A tyrosine on a loop of the target, a DUF4237 domain-containing protein from Ruminococcus, lay against the third and fourth helices of an 87-residue minibinder. All structures and binding changes described here were computed rather than measured, and reflect how a structure prediction model rated each variant's interface.

Target sequence: MIFFVLMSKYDDIPSWACSDVIDFNSAENVNEILKQNGYTNPPYKPGTNVTTIELTENTTFVRVYDGEISGKYGGWIMNYNEIKELSPIEIKNRFALQNVPKYICDVKLPKGSRIRFGIANGISEWGNGGGVQFDLMRQEIGEFYNERLLS

Starting binder: SDEEIDRAREEAIEFLEERPLDDPDAQELMELLRDGSREEIRRQRDRAVDRIEERARAGSESEEEEEIFEELRRLVRRLNQAFDDPR

A model of the two together, with the target as the first chain:
């Protein structure tokens, strides 16, 4: 079982988390589907892969949000290890967020959850992108908790 | 999108109308969904989900009521996600 090594909440999980790859797609194809669902800014960086995975163990991600445009119970999450050394402005830039995030929460996904990930597309006035974003695909999954101010 | 927001809103209203609950959190949610603007719903959405999540976690003496709150939890999550674009 050799898949992408994904970092998650560290206290209860190894320094890398296991998942099974379910599918690969292009950012272009996934962005077209998302455009039909009402996304005006294509979320995945063109020329990159978008991967669907199934978690092989309970895995904790984080979500950042501003409490104005973006909220706690959103569908886009990330690995804490990727952002733990970044300022809120750096996080905004890496994930091309509309506003500087103010809050962070934990998002626990159970074993067997299917999610998608890829490289965040840049959005002209919001940020350059390039971060690894995880996408709940509009599923009503995950336990969102432990809300706190971001740094 | 506005269309996705309106659809999720209408679905939750219809669900609650078919399954009236004598529960303050469900009644408050119904008032917000019926009377609120999209902007008011946007400002209150996290609080609404928190309340329903807490109520669903507390459990019910009835399996039917427990299923109703679980479905309501899904509907408010869908509504909340409809406000995110893209992230």
């Amino acid at each position: 079982m050799i898949f992408f090594v994904l970092m998650s909440k560290y206290d209860d999980i190894p320094s890398w988390a296991c998942s099974d790859v379910i599918d690969f797609n292009s950012a272009e194809n996934v962005n077209e589907i998302l455009k039909q669902n009402g996304y005006t800014n294509p979320p995945y960086k063109p020329g990159t892969n978008v991967t669907t995975i199934e978690l092989t163990e309970n895995t904790t991600f984080v979500r950042v949000y501003d409490g104005e445009i973006s909220g706690k119970y959103g569908g886009w999450i990330m690995n804490y290890n990727e952002i733990k050394e970044l300022s809120p402005i750096e996080i905004k830039n890496r994930f091309a967020l509309q506003n500087v995030p103010k809050y962070i929460c934990d998002v626990k996904l159970p074993k067997g959850s299917r999610i998608r990930f890829g490289i965040a597309n840049g959005i002209s006035e919001w940020g350059n992108g390039g971060g690894v974003q995880f996408d709940l695909m509009r599923q009503e999954i995950g336990e969102f908790y432990n809300e706190r101010l971001l740094s | 999108s506005d269309e996705e927001i309106d659809r999720a809103r209408e679905e939750a209203i219809e669900f609650l109308e078919e399954r009236p609950l004598d529960d303050p959190d469900a009644q408050e949610l119904m008032e917000l969904l019926r009377d609120g603007s999209r902007e008011e719903i946007r400002r209150q959405r996290d609080r609404a989900v928190d309340r329903i999540e807490e109520r669903a976690r507390a459990g019910s003496e009835s399996e039917e009521e427990e299923e109703i709150f679980e479905e309501l939890r899904r509907l408010v999550r869908r509504l909340n996600q409809a406000f995110d674009d893209p992230r």

That tyrosine was the target's Tyr73. Nearby, binder helix 4 ran past the target's Glu140, while the binder's C-terminal loop placed Pro86 and Arg87 among target residues including Tyr39, Pro43, Trp76 and Leu97. Each variant carried one substitution in the best design so far, called the incumbent, and was compared with it.

## Variant 1: R87Y

Replacing the binder's last residue with tyrosine, R87Y, was predicted to impair binding. Arg87 had hydrogen-bonded to the target's Gln133 and to the backbone of its Pro43, Phe95 and Asn121. Tyrosine lay against the target's Pro43, Leu97, Ile123 and Trp126 but made none of those bonds, suggesting that ring packing could not compensate for them.

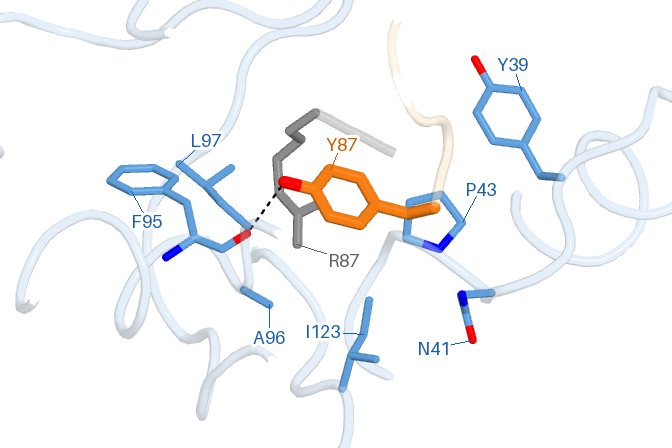
R87Y, with the old binder laid onto the new pose, the old side chain in gray, the new one in orange, and target residues including Pro43, Leu97 and Ile123 in blue. In every panel, a dashed line is a polar contact in that particular model; only those that persist from model to model count as bonds in the text.

## Variant 2: N80M

With N80M, in helix 4, the modelled interface was essentially unchanged. Asparagine and methionine both rested against the target's Tyr73, and the longer, nonpolar side chain found no new partner. The starting design remained the incumbent.

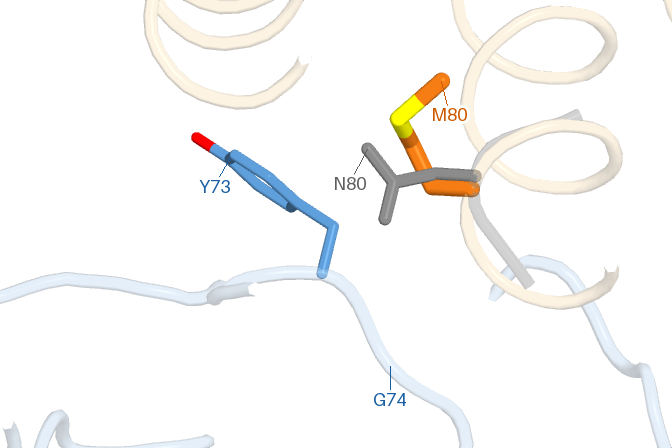
N80M beside the target's Tyr73 and Gly74.

## Variant 3: P86K

The P86K variant, altered in the terminal loop, was predicted to bind more weakly. Pro86 had nestled among the target's Tyr39, Pro43, Ile123 and Trp126. Lysine kept the backbone hydrogen bond to target Trp76 but packed only against Trp126. A flexible, charged chain probably suited this largely nonpolar patch less well than proline's compact ring.

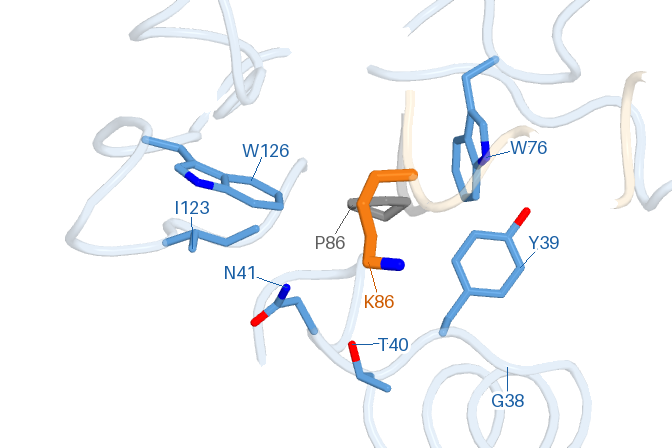
P86K with the target's Tyr39, Trp76, Ile123 and Trp126.

## Variant 4: V49F

The substitution V49F, in helix 3, brought a predicted gain. Phenylalanine touched the target's Tyr73, as valine had. Elsewhere, binder Arg42 met target Ile69, binder Asn80 hydrogen-bonded to the Tyr73 backbone, and binder Asp85 met target Thr40, although the binder's Arg87 lost its backbone bond to target Arg63. The benefit may have come from these wider adjustments rather than from the ring itself. This variant became the incumbent.

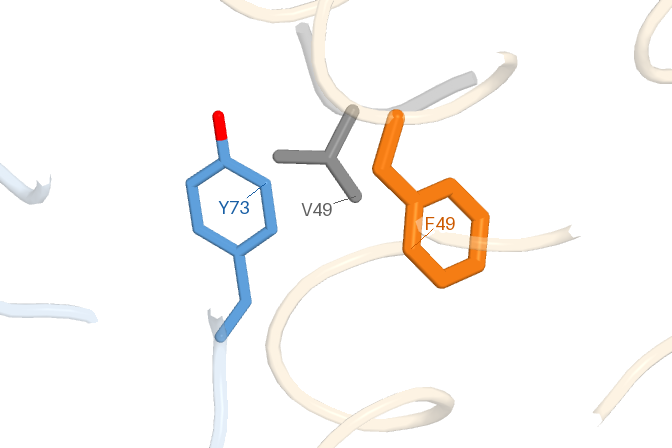
V49F next to the target's Tyr73.

## Variant 5: R78L

The modelled interface deteriorated sharply with R78L, in helix 4. Arg78 had lain against the target's Glu140, with which it formed a salt bridge in the starting design, whereas leucine hardly reached that residue. The neighbouring binder Arg77 also lost contact with target Ile141 and Phe144. A long, positive side chain probably helped seat this part of the helix against the acidic residue.

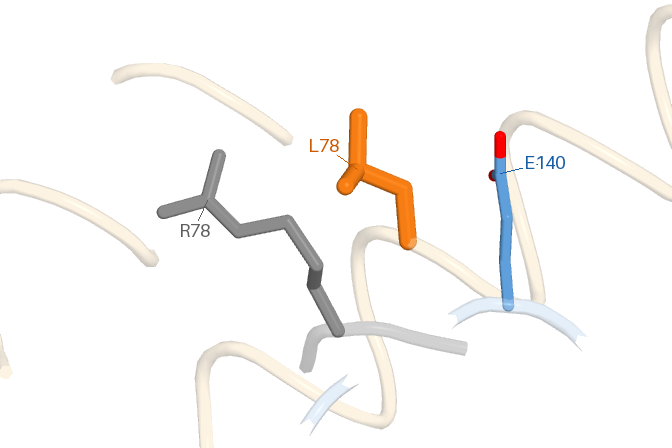
R78L and the target's Glu140.

## Variant 6: P86I

Isoleucine in the terminal loop, P86I, gave a predicted loss. It kept proline's contacts with the target's Asn41, Trp76 and Ile123 and reached Trp126, but gave up Tyr39 and Pro43. The binder's Asp84 and Asp85 also lost hydrogen bonds to the target backbone. Hydrophobicity alone therefore seemed insufficient, and proline's restricted backbone may have helped position the residues before it.

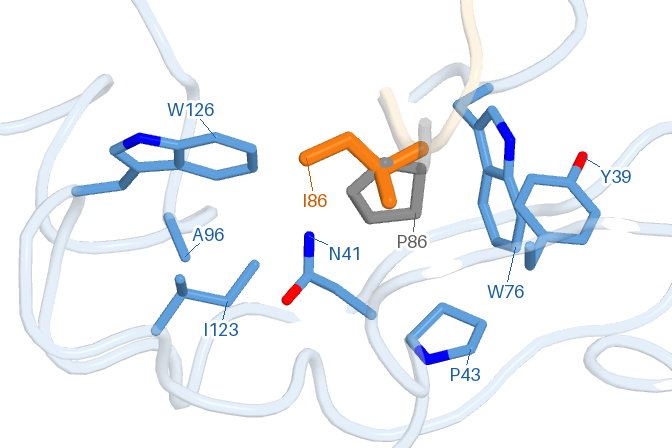
P86I among the target's Tyr39, Asn41, Pro43, Ile123 and Trp126.

## Variant 7: R87Q

With R87Q at its C terminus, the binder was predicted to bind more weakly. Glutamine still hydrogen-bonded to the target's Gln133 and Pro43 backbone. However, it lost arginine's bonds to the backbone of target Phe95 and Asn121, along with the packing against Trp76 and Leu97. The shorter, neutral amide apparently reproduced only part of what arginine did.

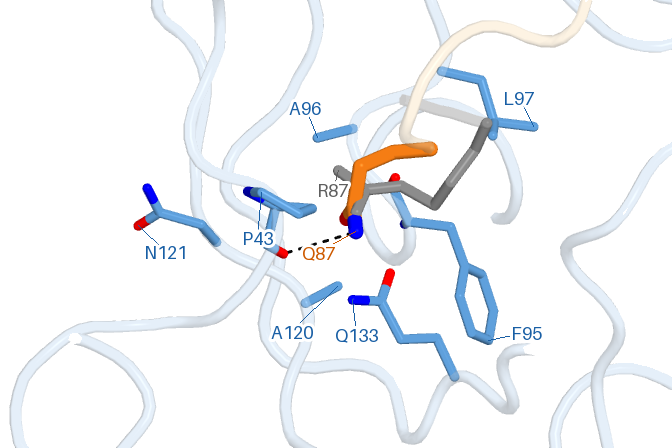
R87Q with the target's Pro43, Phe95, Ala96, Asn121 and Gln133.

## Variant 8: R87E

Reversing the charge of the same side chain, R87E, caused a large predicted loss. The variant could not be placed reliably on the target, so it offered no contacts to interpret. Backbone carbonyls accept hydrogen bonds, and glutamate's carboxylate has none to donate, which plausibly made it a poor match for the pocket that arginine had occupied.

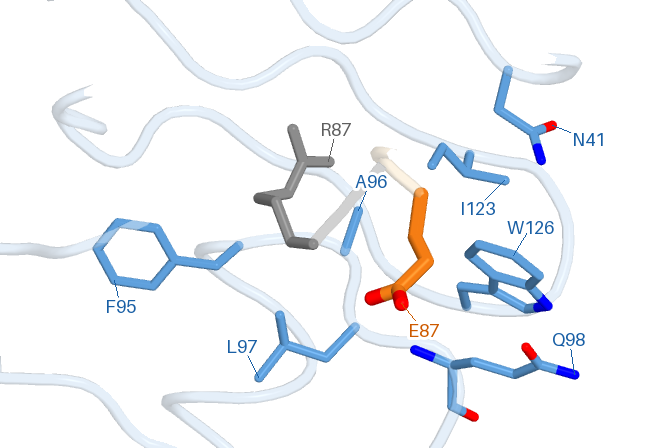
R87E laid onto the earlier design's pose, near the target's Phe95, Leu97, Ile123 and Trp126.

## Variant 9: R87F

Phenylalanine at the terminus, R87F, was predicted to impair binding severely. Its ring packed against the same target residues as arginine had, namely Trp76, Phe95, Leu97 and Gln133, but the hydrogen bonds at this position were gone. The comparison suggested that filling the pocket was not enough unless its polar groups were also satisfied.

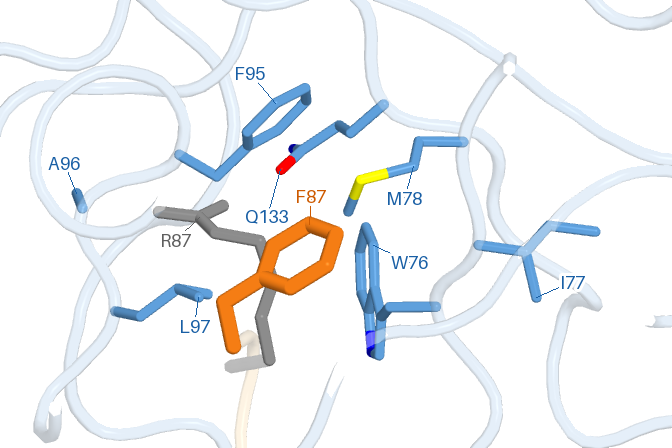
R87F among the target's Trp76, Phe95, Leu97 and Gln133.

## Variant 10: R77Y

In helix 4, R77Y made the modelled interface deteriorate markedly. Arg77 had lain against the target's Tyr73, Glu140 and Phe144 while hydrogen-bonding to the backbone of its Ile141 and Gly142. Tyrosine lost the Tyr73 contact and the Ile141 bond, and contacts in the binder's terminal loop also fell away. A rigid, neutral ring seemed unable to bridge the two target loops as arginine had.

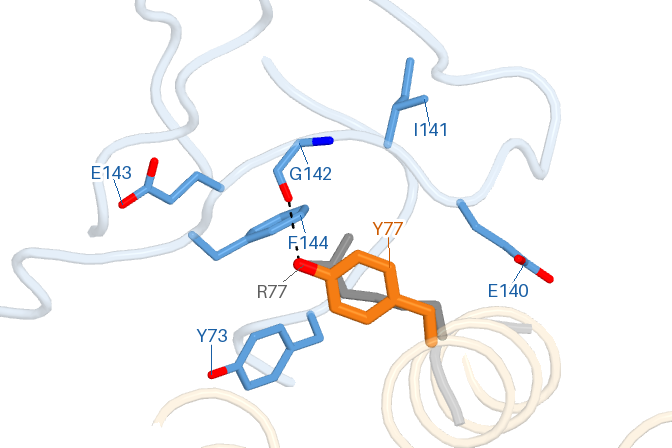
R77Y with the target's Tyr73, Glu140, Ile141, Gly142 and Phe144.

## Variant 11: R43A

Trimming an arginine of helix 3, R43A, left predicted binding about the same. Both the old and the new residue only grazed the target's Gly67 and Glu68, so there was probably little to lose at this edge of the interface. The substitution was not carried forward.

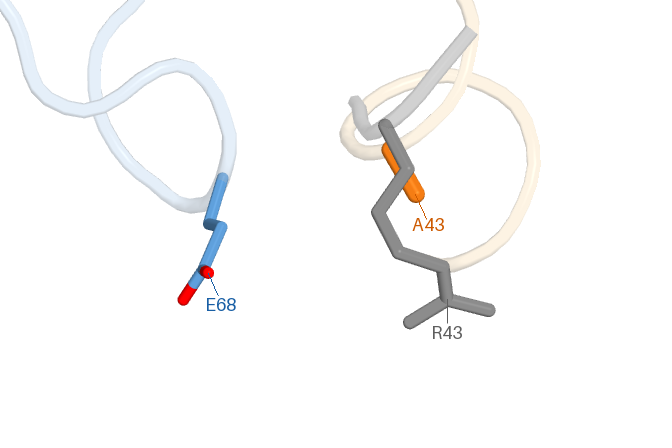
R43A near the target's Glu68.

## Variant 12: D35N

The substitution D35N, in helix 2, was predicted to improve binding. Neither residue made a persistent contact with the target. Farther away, binder Asp84 met target Tyr39 and binder Arg87 regained its backbone bond to target Arg63, while binder Asn80 lost its bond to target Tyr73. Removing a negative charge may have acted indirectly, but the contacts did not explain the gain. The new incumbent carried D35N and V49F.

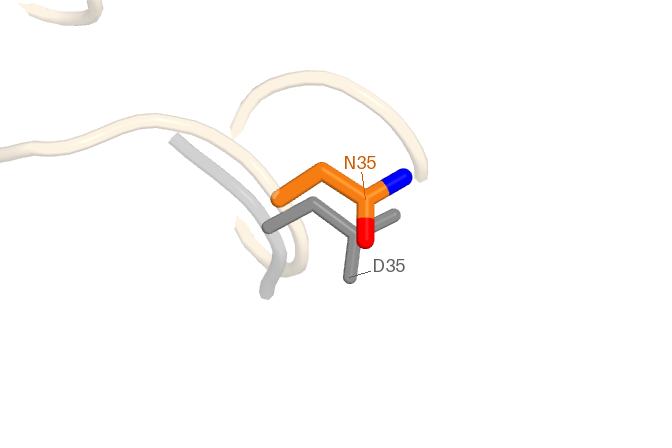
D35N, with no target residue close enough to be drawn.

## Variant 13: P86Y

Tyrosine in the terminal loop, P86Y, produced a large predicted loss. Proline's packing against the target's Tyr39, Pro43 and Ile123 disappeared, as did its backbone bond to Trp76. Tyrosine instead met the target's Ile69, Gln98 and Trp126. This wholesale change of partners suggested that the bulky ring had displaced the loop.

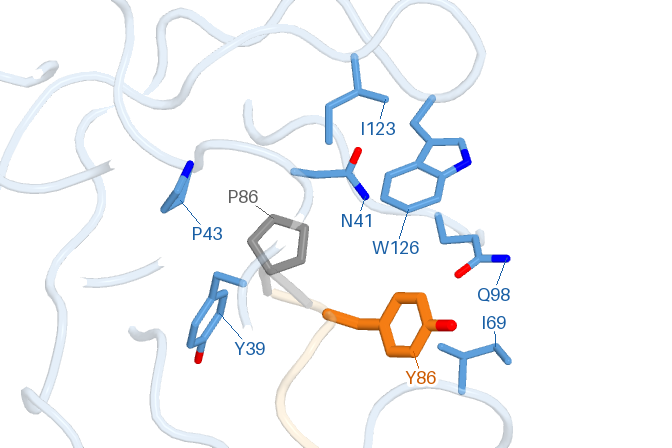
P86Y with the target's Tyr39, Pro43, Ile69, Gln98 and Trp126.

## Variant 14: R87K

The R87K variant, which kept the terminal side chain positive, was predicted to bind far more weakly. Lysine retained hydrogen bonds to the target's Arg63, Phe95 and Gln133 and still touched Trp76. It lost the bonds to the backbone of target Pro43 and Asn121 and much of the packing. Charge alone was thus insufficient, probably because arginine's flat guanidinium group can bridge acceptors spaced too widely for a single amino group.

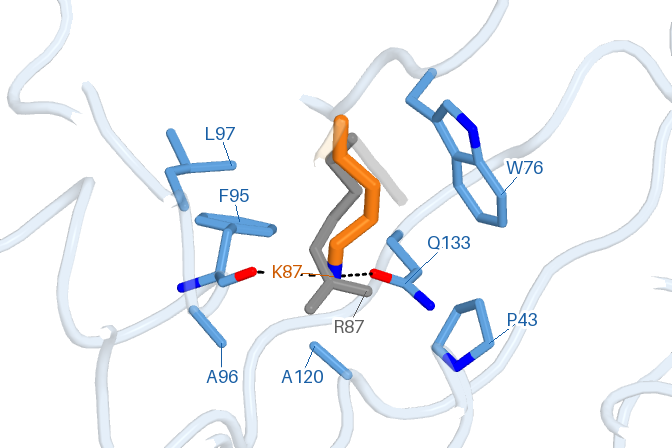
R87K among the target's Pro43, Trp76, Phe95, Leu97 and Gln133.

## Variant 15: F49A

The modelled interface improved with F49A, in helix 3. Alanine still touched the target's Tyr73, while binder Arg42 lost contact with target Glu68 and Ile69. Because both enlarging valine and shrinking phenylalanine had given predicted gains, no simple size preference fitted this position, and the contacts left the cause unclear. The design with Asn35 and Ala49 became the incumbent.

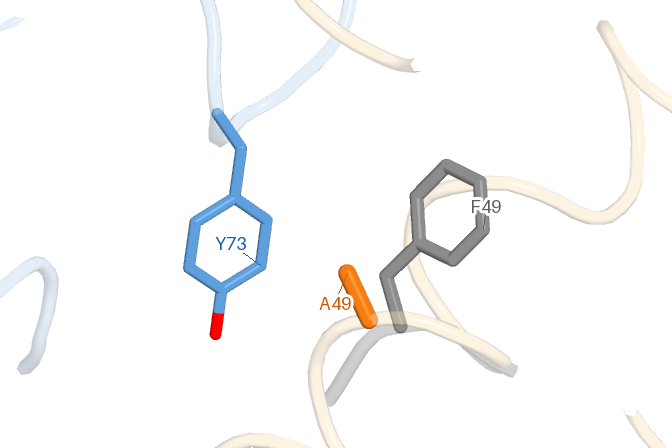
F49A next to the target's Tyr73.

## Variant 16: D50L

One residue along the helix, D50L was predicted to impair binding greatly. Asp50 had formed a salt bridge with the target's Lys72 and a hydrogen bond with its Tyr73. Leucine could form neither and only brushed the tyrosine. The substitution also removed a negative charge close to target Glu147, but any relief from repulsion was apparently outweighed by the lost polar contacts.

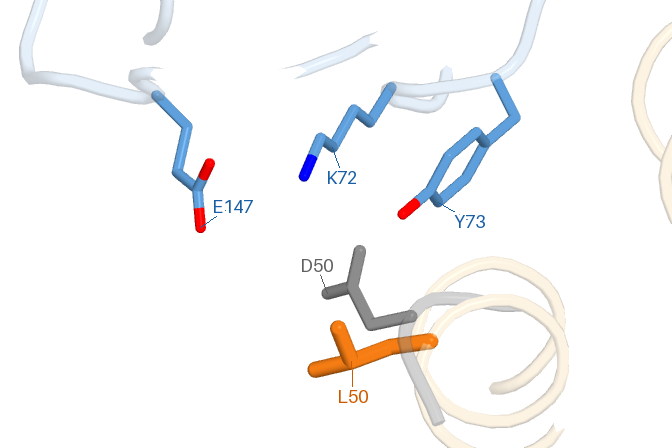
D50L with the target's Lys72, Tyr73 and Glu147.

## Variant 17: D84E

Lengthening an acidic side chain of the terminal loop, D84E, led to a predicted loss. Asp84 had paired with the target's Arg138, bonded to its Gly75 backbone and rested against its Trp76. Glutamate turned instead to target Arg63, Ser70, Gly71 and Gly74, and binder Arg87 lost its bond to target Asn121. The extra methylene group seemed to shift the loop at a cost to its other contacts.

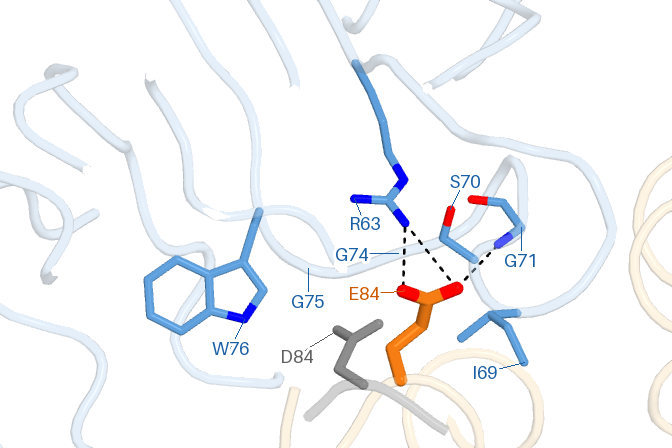
D84E with the target's Arg63, Ser70, Gly71, Gly75 and Trp76.

## Variant 18: R77Q

Glutamine in helix 4, R77Q, was predicted to weaken binding. It kept the contact with the target's Glu140 and the bond to its Ile141 backbone, but no longer engaged Tyr73, Gly142 or Phe144. As with tyrosine here, the loss of arginine's reach and of its positive charge beside Glu140 were both plausible causes.

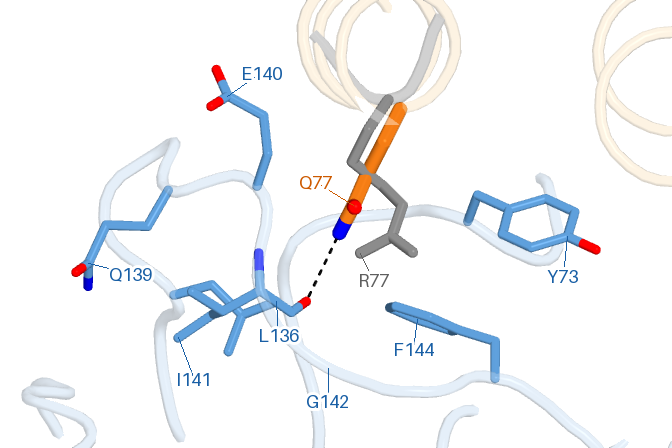
R77Q with the target's Tyr73, Glu140, Ile141, Gly142 and Phe144.

## Variant 19: R77E

With glutamate at the same position, R77E, the modelled interface deteriorated severely. No dependable binding arrangement emerged, so any explanation rested on the incumbent's structure. There, a carboxylate would have faced the like charge of target Glu140 and could not have donated hydrogen bonds to the adjoining backbone. The incumbent was retained.

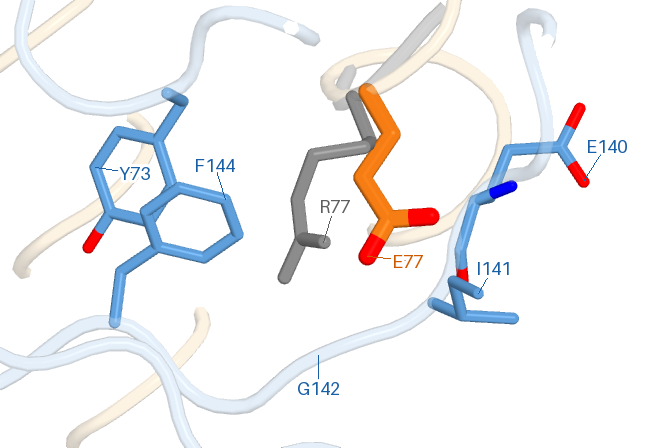
R77E laid onto the earlier design's pose, near the target's Tyr73, Glu140, Ile141 and Gly142.

## The final design and the target's preferences

The best design overall was variant 15, which differed from the start by D35N and V49A, the latter reached by way of phenylalanine. It was predicted to bind far more tightly than the starting design, and its interface was modelled with confidence.

Final binder: SDEEIDRAREEAIEFLEERPLDDPDAQELMELLRNGSREEIRRQRDRAADRIEERARAGSESEEEEEIFEELRRLVRRLNQAFDDPR

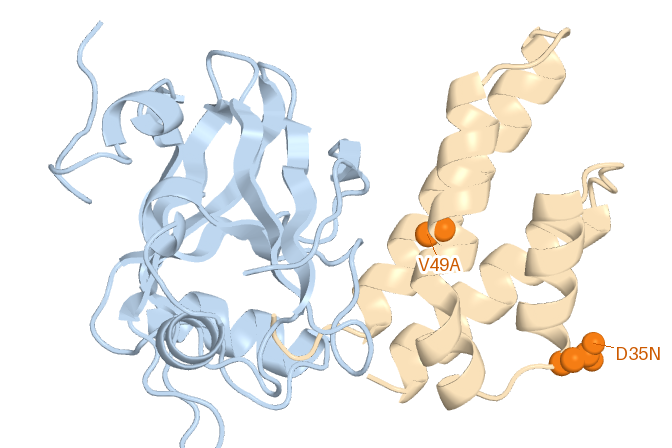
The whole final complex, with the target in pale blue, the binder in pale orange, and the side chains that differ from the start as orange spheres.

The predicted gains arose at binder positions 35 and 49, where the contacts offered no clear explanation, while the residues that appeared to carry the interface were present from the start. In the binder's terminal loop, the predictions favored arginine at 87, which combined packing against target Trp76 and Leu97 with hydrogen bonds to the surrounding backbone. They also favored proline at 86, against target Tyr39, Pro43 and Ile123, and aspartate over glutamate at 84, beside target Arg138.

Along the binder's helices, the predictions favored arginines at 77 and 78 facing target Glu140, and aspartate at 50 pairing with target Lys72 and Tyr73. Alanine sufficed at binder position 49, and positions 43 and 80 each tolerated the one substitution tried. The changes to avoid, according to the predictions, were acidic or aromatic residues at 77 and 87, leucine in place of the charged residues at 50 and 78, and larger side chains at 86. Even glutamine at 77 or 87, or lysine at 87, fell short in the models, suggesting that this target called for the right hydrogen-bond geometry as well as complementary charge.